Talking through a nanobody for a DUF7683 domain protein

Let me start with one lysine. It sits on a helix of our target, a DUF7683 domain-containing protein from Pseudomonas, and it has acidic neighbors and greasy ones close by. The question throughout is what a binder should place around it.

The target's sequence is: MSERSYPKNGRAHKGRRARPNHAKIILIGASDMQHEILAFDKKTEELAFSIEIPADQYDKLSELMSWSEPEDAIYEYDLSPEQVGLLESMTGKTFNSPDYTFQLSCSE

The lysine is K60. Three residues along the chain is E63, then L64, and a second helical stretch brings E82, Q83, L86 and S89. The binder is a nanobody, numbered straight along its chain.

The starting design's sequence is: QVQLQESGGGSVQPGGSLTLSCAASGYTFSGPIFGWFRQAPGKENEGVAAIFRKGGSTTYADSVKGRFTISRDNAKDTVYLRMNSLKPEDTAIYYCASGVKRRGYPGPSFYWGQGTQVTVSS

Structure prediction before any mutation:
């Protein structure tokens, strides 16, 4: 199931991250978040590779994800084919393949 | 509701130029993300260029950077892809897609044009 079990609105992933409290949200906003595109092999379900999204692309990423709240940025999301293609143009890399599913992940 | 119509495709020799257009209708106040995508024979769709709502910020795949320019004319509700220094590997069906914010979900709803063929060969 692609439901991240996930923050409501904008959530779609197999694992659920708990929402951070207010202090943690403020800390994450003050120290840039790191986002990666994760590619999982459809057959093995193992992580095959990842692509870093530069922090200076955050505004474009937020628009592409249609985020409304700062806390939306810290969850994991399944990516639609369209979002994958837009991320290809944002990163400059061509990585889409029918062999993979793609997720957006956030780390500190 | 939202409709997209591509035009401007065709055949050119290597080194040639084409400009693709994507006319959008059904928009009144929306400023959606526009993207150009392409599908070469036997390959997946790939994202080529995007133009974002605010500031007209643009992004390009490395394979086209410096050769292709995306732009939009909000008065005409039209997005363009100017393609210069075309190469045989640019041969593909090119699609315009528009991402419109979707209530209650992350990520936009996407609307697609029908596609226009670009062929680069001697």
């Amino acid at each position: 199931m692609s439901e991240r079990s996930y923050p409501k609105n904008g959530r779609a992933h197999k694992g659920r991250r708990a929402r951070p409290n207010h202090a943690k949200i403020i800390l994450i906003g003050a120290s840039d978040m790191q986002h990666e595109i994760l590619a999982f092999d459809k057959k093995t379900e193992e992580l095959a590779f990842s692509i870093e999204i530069p922090a200076d692309q955050y505004d474009k990423l937020s628009e592409l994800m249609s985020w409304s709240e700062p806390e939306d940025a810290i969850y994991e999301y399944d990516l639609s084919p369209e979002q994958v293609g837009l991320l290809e143009s944002m990163t400059g890399k061509t990585f889409n393949s029918p062999d993979y599913t793609f997720q957006l992940s956030c780390s500190e | 509701q939202v409709q997209l119509q591509e035009s401007g495709g065709g055949s050119v020799q290597p080194g040639g130029s084409l400009t693709l257009s994507c006319a959008a209708s059904g928009y009144t106040f929306s400023g959606p993300i526009f993207g150009w995508f392409r599908q070469a024979p036997g390959k997946e769709n790939e994202g080529v260029a995007a133009i974002f709502r605010k500031g007209g910020s643009t992004t390009y795949a490395d394979s086209v950077k410096g050769r292709f320019t995306i732009s939009r004319d909000n008065a005409k509700d039209t997005v363009y892809l100017r393609m210069n220094s075309l190469k045989p590997e640019d041969t593909a069906i090119y699609y315009c897609a528009s991402g419109v914010k979707r209530r209650g979900y992350p990520g936009p709803s996407f609307y697609w044009g029908q596609g226009t063929q670009v062929t680069v060969s001697s």

In the starting model, the binder's I33, F52 and F110 cover the target's greasy patches, T59 meets K60 and S89, and K101 meets S66 and S68. Everything here, structures and outcomes alike, comes from computation; nobody has measured binding. Each design is compared with the best design so far.

1. The first design carried G31A + P32L + T59S + G107Q. In silico, this set should raise affinity for the target, so all four changes were carried forward. T59 had packed against the target's K60, S89 and M90 and hydrogen-bonded to S89; S59 hydrogen-bonded to K60 instead and kept M90. The backbones of V48 and A49 gained hydrogen bonds to S89, while K101 lost its bond to S68. Positions 31 and 32 made no steady contact, and Q107 touched the target only lightly. The four changes came together, so none can take the credit.

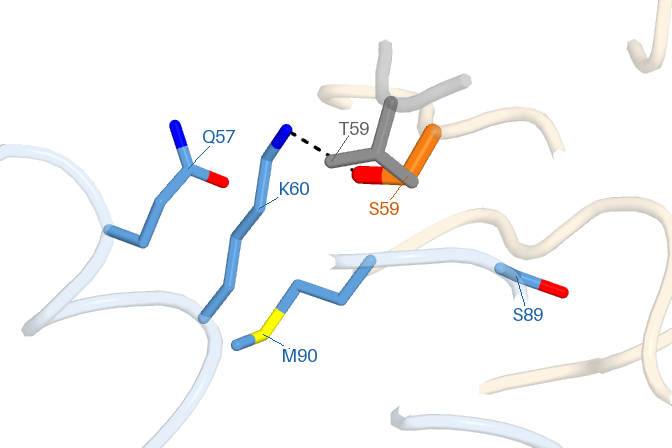
Close-up of T59S, with the old side chain in gray, the new one in orange and target residues Q57, K60, S89 and M90 in blue. These views use one predicted model apiece and draw its polar contacts as dashes; some don't hold up in repeat predictions, and the text doesn't count them.

2. Next came Y105F + F110W. The pair was predicted to make binding much weaker, and the best design so far stood. F110 had packed on the target's E82, Q83 and L86, and Y105 had lightly touched K8, N9 and R11. With both changes, the model no longer settled on a reliable placement. Tryptophan is bulkier than phenylalanine, so crowding at 110 is a plausible reason, though the pair was never separated.

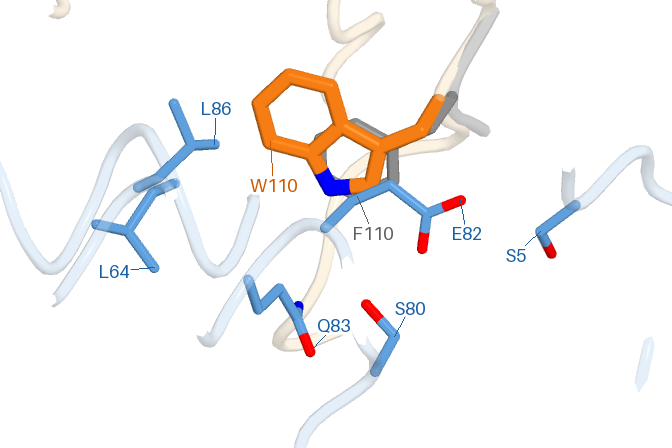
Close-up of F110W, laid onto the earlier design's pose, with target residues S5, L64, S80, E82, Q83 and L86.

3. This design combined T58I + K101L + Y105E + P108G. With them installed, the binder was predicted to prove far inferior, and none was kept. The side chain of K101 had hydrogen-bonded to the backbone of the target's S66, and P108 had packed on the same serine. T58 had reached K60 through its own backbone. No dependable pose survived. Leucine cannot replace lysine's hydrogen bond, which may have contributed, but four changes at once leave the blame shared.

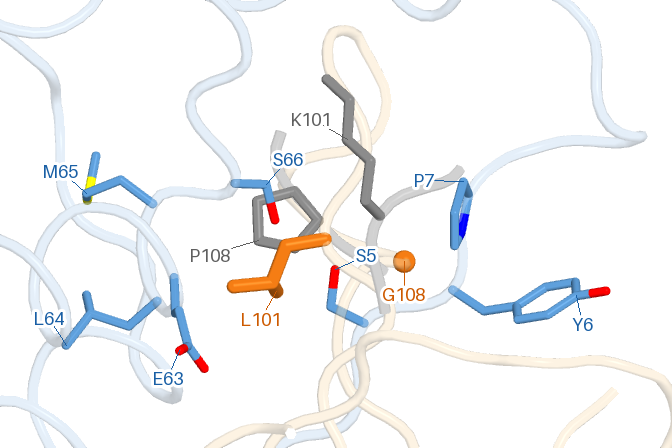
Close-up of K101L and P108G, laid onto the earlier design's pose, with target residues S5, Y6, P7, E63, L64, M65 and S66.

4. Here there was a single change, G35L. Predicted affinity was greatly diminished versus the best design so far, which stayed as it was. G35 had only grazed the target's L86, and with leucine the interface could not be placed with confidence. Leucine is greasy, as L86 is, so polarity is not the obvious problem; the likelier one is size, a large side chain where there had been none.

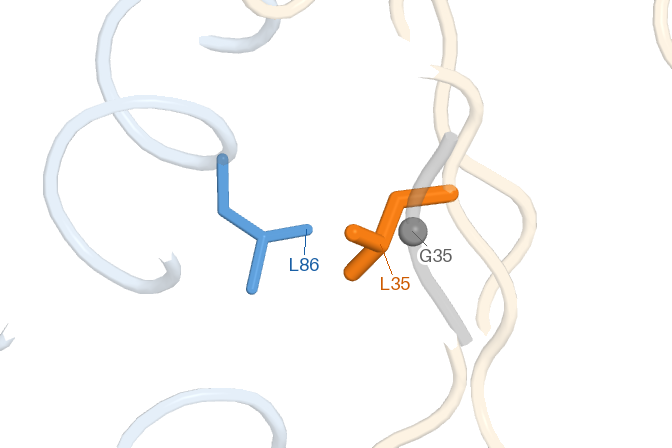
Close-up of G35L, with target residue L86.

5. Then F52R + F110V. With both in place, predicted binding fell sharply, and neither was carried forward. F52 had packed on the target's K60, E63 and L64, and F110 on E82, Q83 and L86. In the new model the binder sat somewhere else: R52 lay against Q34 and V110 against H22. Both changes removed an aromatic ring from the interface, and that shared loss may be why the original placement was abandoned.

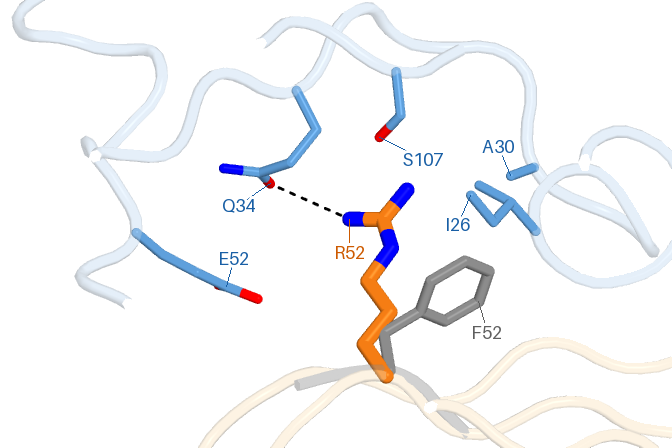
Close-up of F52R, with the old binder laid onto the new pose and target residues I26, A30, Q34, E52 and S107.

6. The next design was R53N + S59D. In silico, it should greatly lower affinity for the target, and the best design so far remained. R53 had packed on the target's E63 and hydrogen-bonded to it through its backbone; S59 had bonded to K60. Neither contact could be modelled reliably afterward. Asparagine gives up a positive charge beside an acidic residue, a possible cost. Aspartate near K60 looks reasonable on charge alone, so the contacts do not fully explain this result.

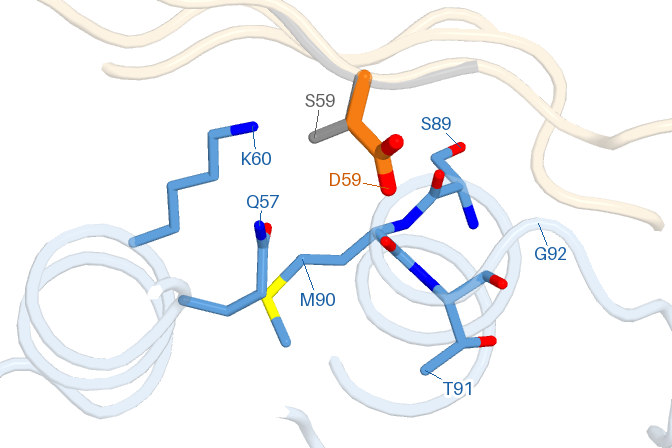
Close-up of S59D, laid onto the earlier design's pose, with target residues Q57, K60, S89, M90, T91 and G92.

7. Four changes again: S59V + K101P + P108A + Y111L. Together they were predicted to make binding much weaker, and all were dropped. S59 had hydrogen-bonded to the target's K60, K101 to the backbone of S66, and P108 had packed on S66; Y111 had no steady contact. The pose became unreliable. Valine and proline have no side-chain group to restore those two hydrogen bonds, which probably hurt, though no single change can be blamed.

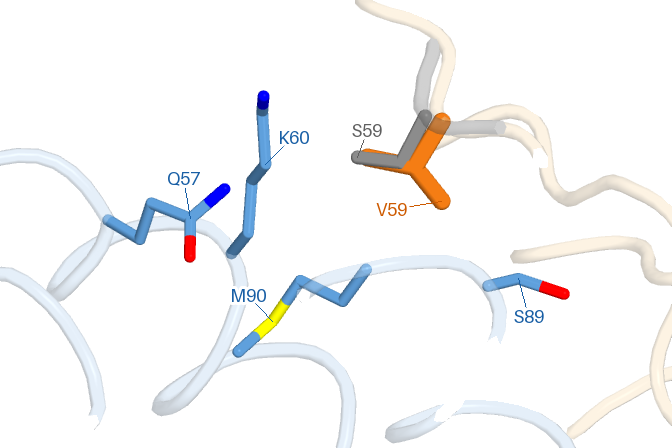
Close-up of S59V, with target residues Q57, K60, S89 and M90.

8. Now a single change, S57I. With it installed, the binder was predicted to prove far inferior, so serine stayed. S57 had made only light contact with the target's K60, yet the variant had no trustworthy pose. Isoleucine is larger and greasy, a doubtful neighbor for a charged lysine, and that is the simplest inference.

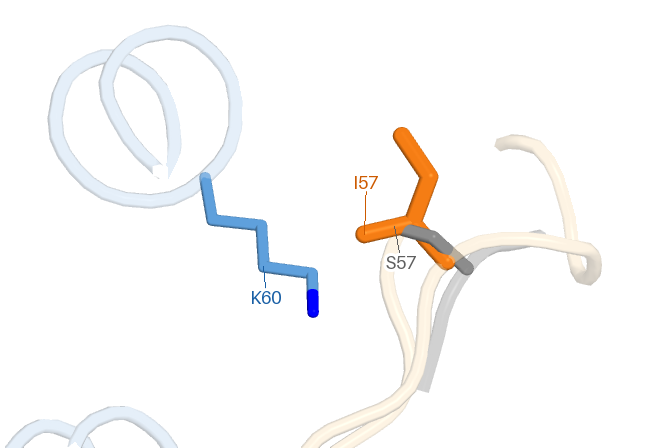
Close-up of S57I, laid onto the earlier design's pose, with target residue K60.

9. This one was S59T + S109Y. Predicted affinity was greatly diminished versus the best design so far, and neither change was kept. S59 had bonded to the target's K60 and packed on M90, while S109 had no steady contact. Again the pose was lost. Threonine had occupied position 59 in the starting design, where the model was sound, so the contacts do not explain so large a drop. Tyrosine's bulk at 109 is a suspect, nothing more.

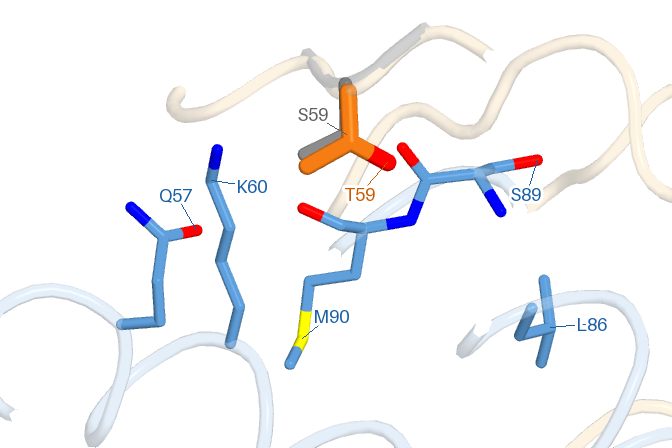
Close-up of S59T, laid onto the earlier design's pose, with target residues Q57, K60, L86, S89 and M90.

10. Then S57D + Y105L + P106Q + P108R. With these in place, predicted binding fell sharply, and the best design so far was unchanged. S57 had lightly met the target's K60, Y105 had brushed K8, N9 and R11, P106 had no steady contact, and P108 had packed on S66. None of this could be placed confidently afterward. Arginine is far larger than proline and charged, which may have disturbed the contact with S66, but the changes were not tested apart.

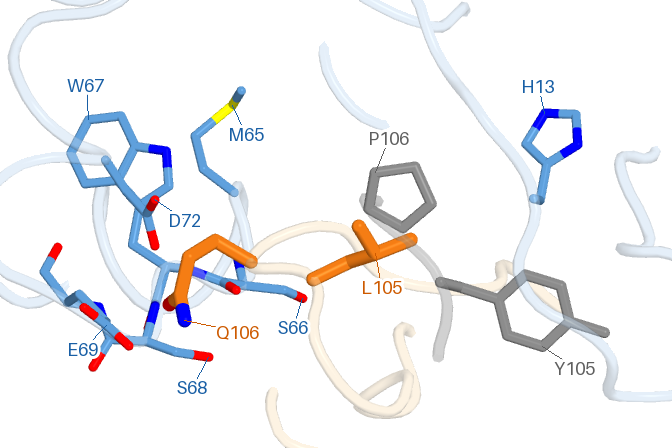
Close-up of P106Q and Y105L, laid onto the earlier design's pose, with target residues H13, M65, S66, W67, S68, E69 and D72.

11. The next pair was I33L + R103P. In silico, it should raise affinity for the target, and both changes were carried forward. I33 had packed on the target's E63 and L64; L33 kept only L64. Position 103 had no steady contact before or after. K101 regained its hydrogen bond to S68, while F52 lost its contact with L64. These gains and losses are mixed, and they do not say which change helped.

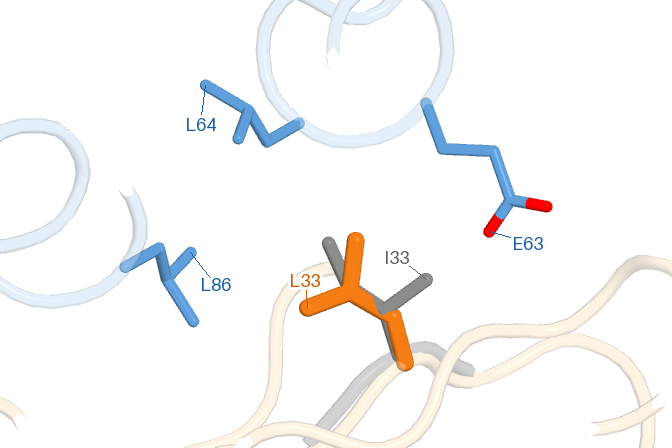
Close-up of I33L, with target residues E63, L64 and L86.

12. Here the changes were K101H + P108Y. They were predicted to make binding much weaker, and neither was kept. This time the interface could still be modelled. K101 had hydrogen-bonded to S68 and to the backbone of S66; H101 only packed on S66. Y108 kept S66 and added N9. Elsewhere, the backbone bonds from V48 and A49 to S89 disappeared, and F110 lost Q83. The missing hydrogen bonds are a reasonable explanation for the pair's result.

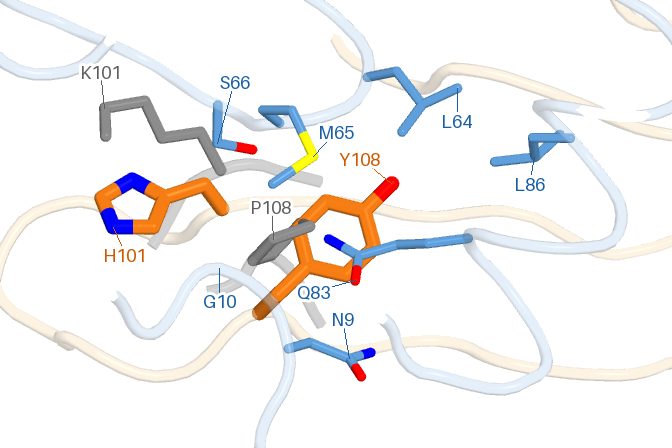
Close-up of P108Y and K101H, with target residues N9, G10, L64, M65, S66, Q83 and L86.

13. This design brought S57I + S59R + Q107P + F110L. With them installed, the binder was predicted to prove far inferior, and the best design so far stood. S59 had bonded to the target's K60, Q107 to Q83, and F110 had packed on E82, Q83 and L86. The pose was lost. Arginine near K60 sets two positive charges close together, a likely penalty, but S57I had already failed alone in an earlier background.

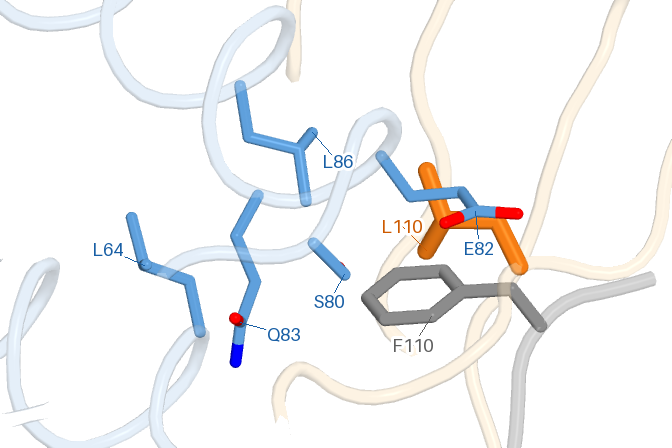
Close-up of F110L, laid onto the earlier design's pose, with target residues L64, S80, E82, Q83 and L86.

14. A single change, P108K. Predicted affinity was greatly diminished versus the best design so far, and proline stayed. P108 had packed on the target's S66; with lysine, no reliable interface remained. Here the effect belongs to one position. A long, charged side chain seems a poor substitute for compact proline.

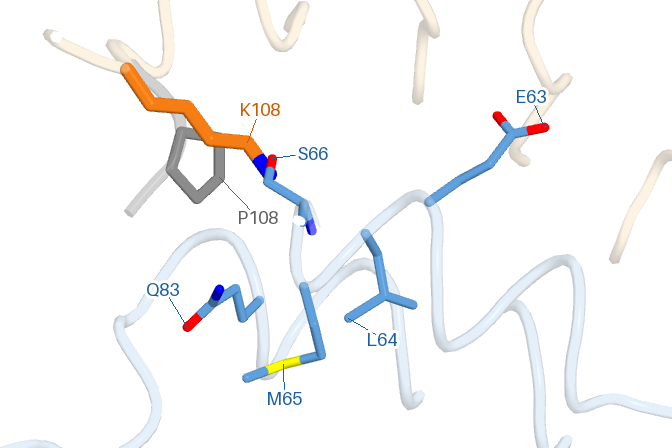
Close-up of P108K, laid onto the earlier design's pose, with target residues E63, L64, M65, S66 and Q83.

15. Then S59T + Q107G. With both in place, predicted binding fell, plainly but less drastically than in many designs before it, and neither was kept. T59 packed on the target's K60, S89 and M90 and bonded to S89, but the bond to K60 was gone. Glycine, lacking a side chain, could not keep Q107's bond to Q83. Backbone bonds from V48, A49 and T58 also vanished. Fewer hydrogen bonds may explain the drop, with the two changes unseparated.

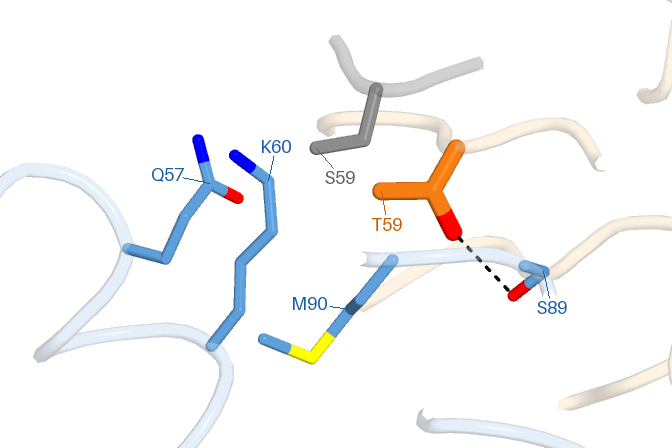
Close-up of S59T, with target residues Q57, K60, S89 and M90.

16. The single change here was L33F. In silico, it should raise affinity for the target, and it was carried forward. L33 had packed on the target's L64 alone; F33 packed on E63, L64 and L86. The larger aromatic side chain probably gains by covering more of the greasy surface.

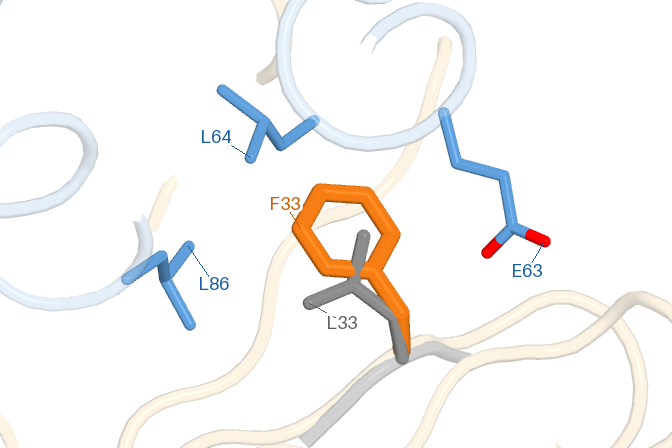
Close-up of L33F, with target residues E63, L64 and L86.

That design is the overall best, and it is predicted to be far better than the start. It carries G31A, P32L, I33F, T59S, R103P and G107Q.

The final design's sequence is: QVQLQESGGGSVQPGGSLTLSCAASGYTFSALFFGWFRQAPGKENEGVAAIFRKGGSTSYADSVKGRFTISRDNAKDTVYLRMNSLKPEDTAIYYCASGVKRPGYPQPSFYWGQGTQVTVSS

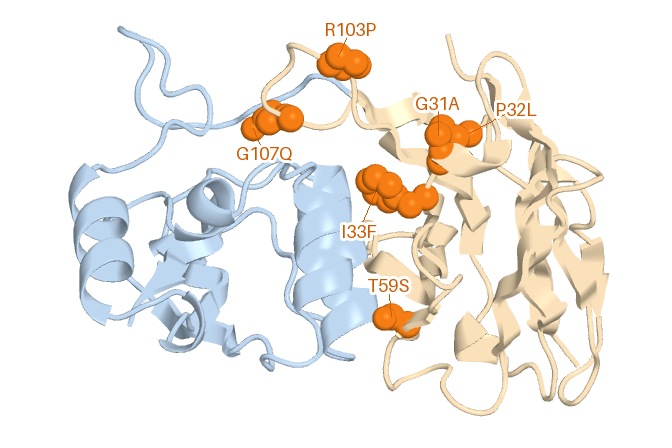
The whole final complex, with the target in pale blue, the binder in pale orange and the side chains that differ from the start as orange spheres.

So what does this target want from a binder? The predictions favor aromatic side chains at 33, 52 and 110, spread over E63, L64 and L86. Phenylalanine at 33 has the clearest support, since it was tested alone. At 110, tryptophan, valine and leucine all appeared in failing designs, always with company.

Around K60, they favor a small polar serine at 59. Threonine worked in the starting design but lost ground in later combinations; valine, aspartate and arginine fared badly in theirs. At 57, keep serine: isoleucine failed alone. At 35, keep glycine, because leucine failed alone too.

Near S66 and S68, lysine at 101 supplies hydrogen bonds that none of its replacements matched, and compact proline at 108 is preferred, with lysine there the one isolated failure. Glutamine at 107 can reach Q83, though its own value was never isolated. Finally, protect the backbone bonds from N45, G47, V48, A49, Y60 and D62, which run along the target from E88 to N96. Avoid bulk where the binder is small, and avoid giving up aromatic cover or polar partners already in place.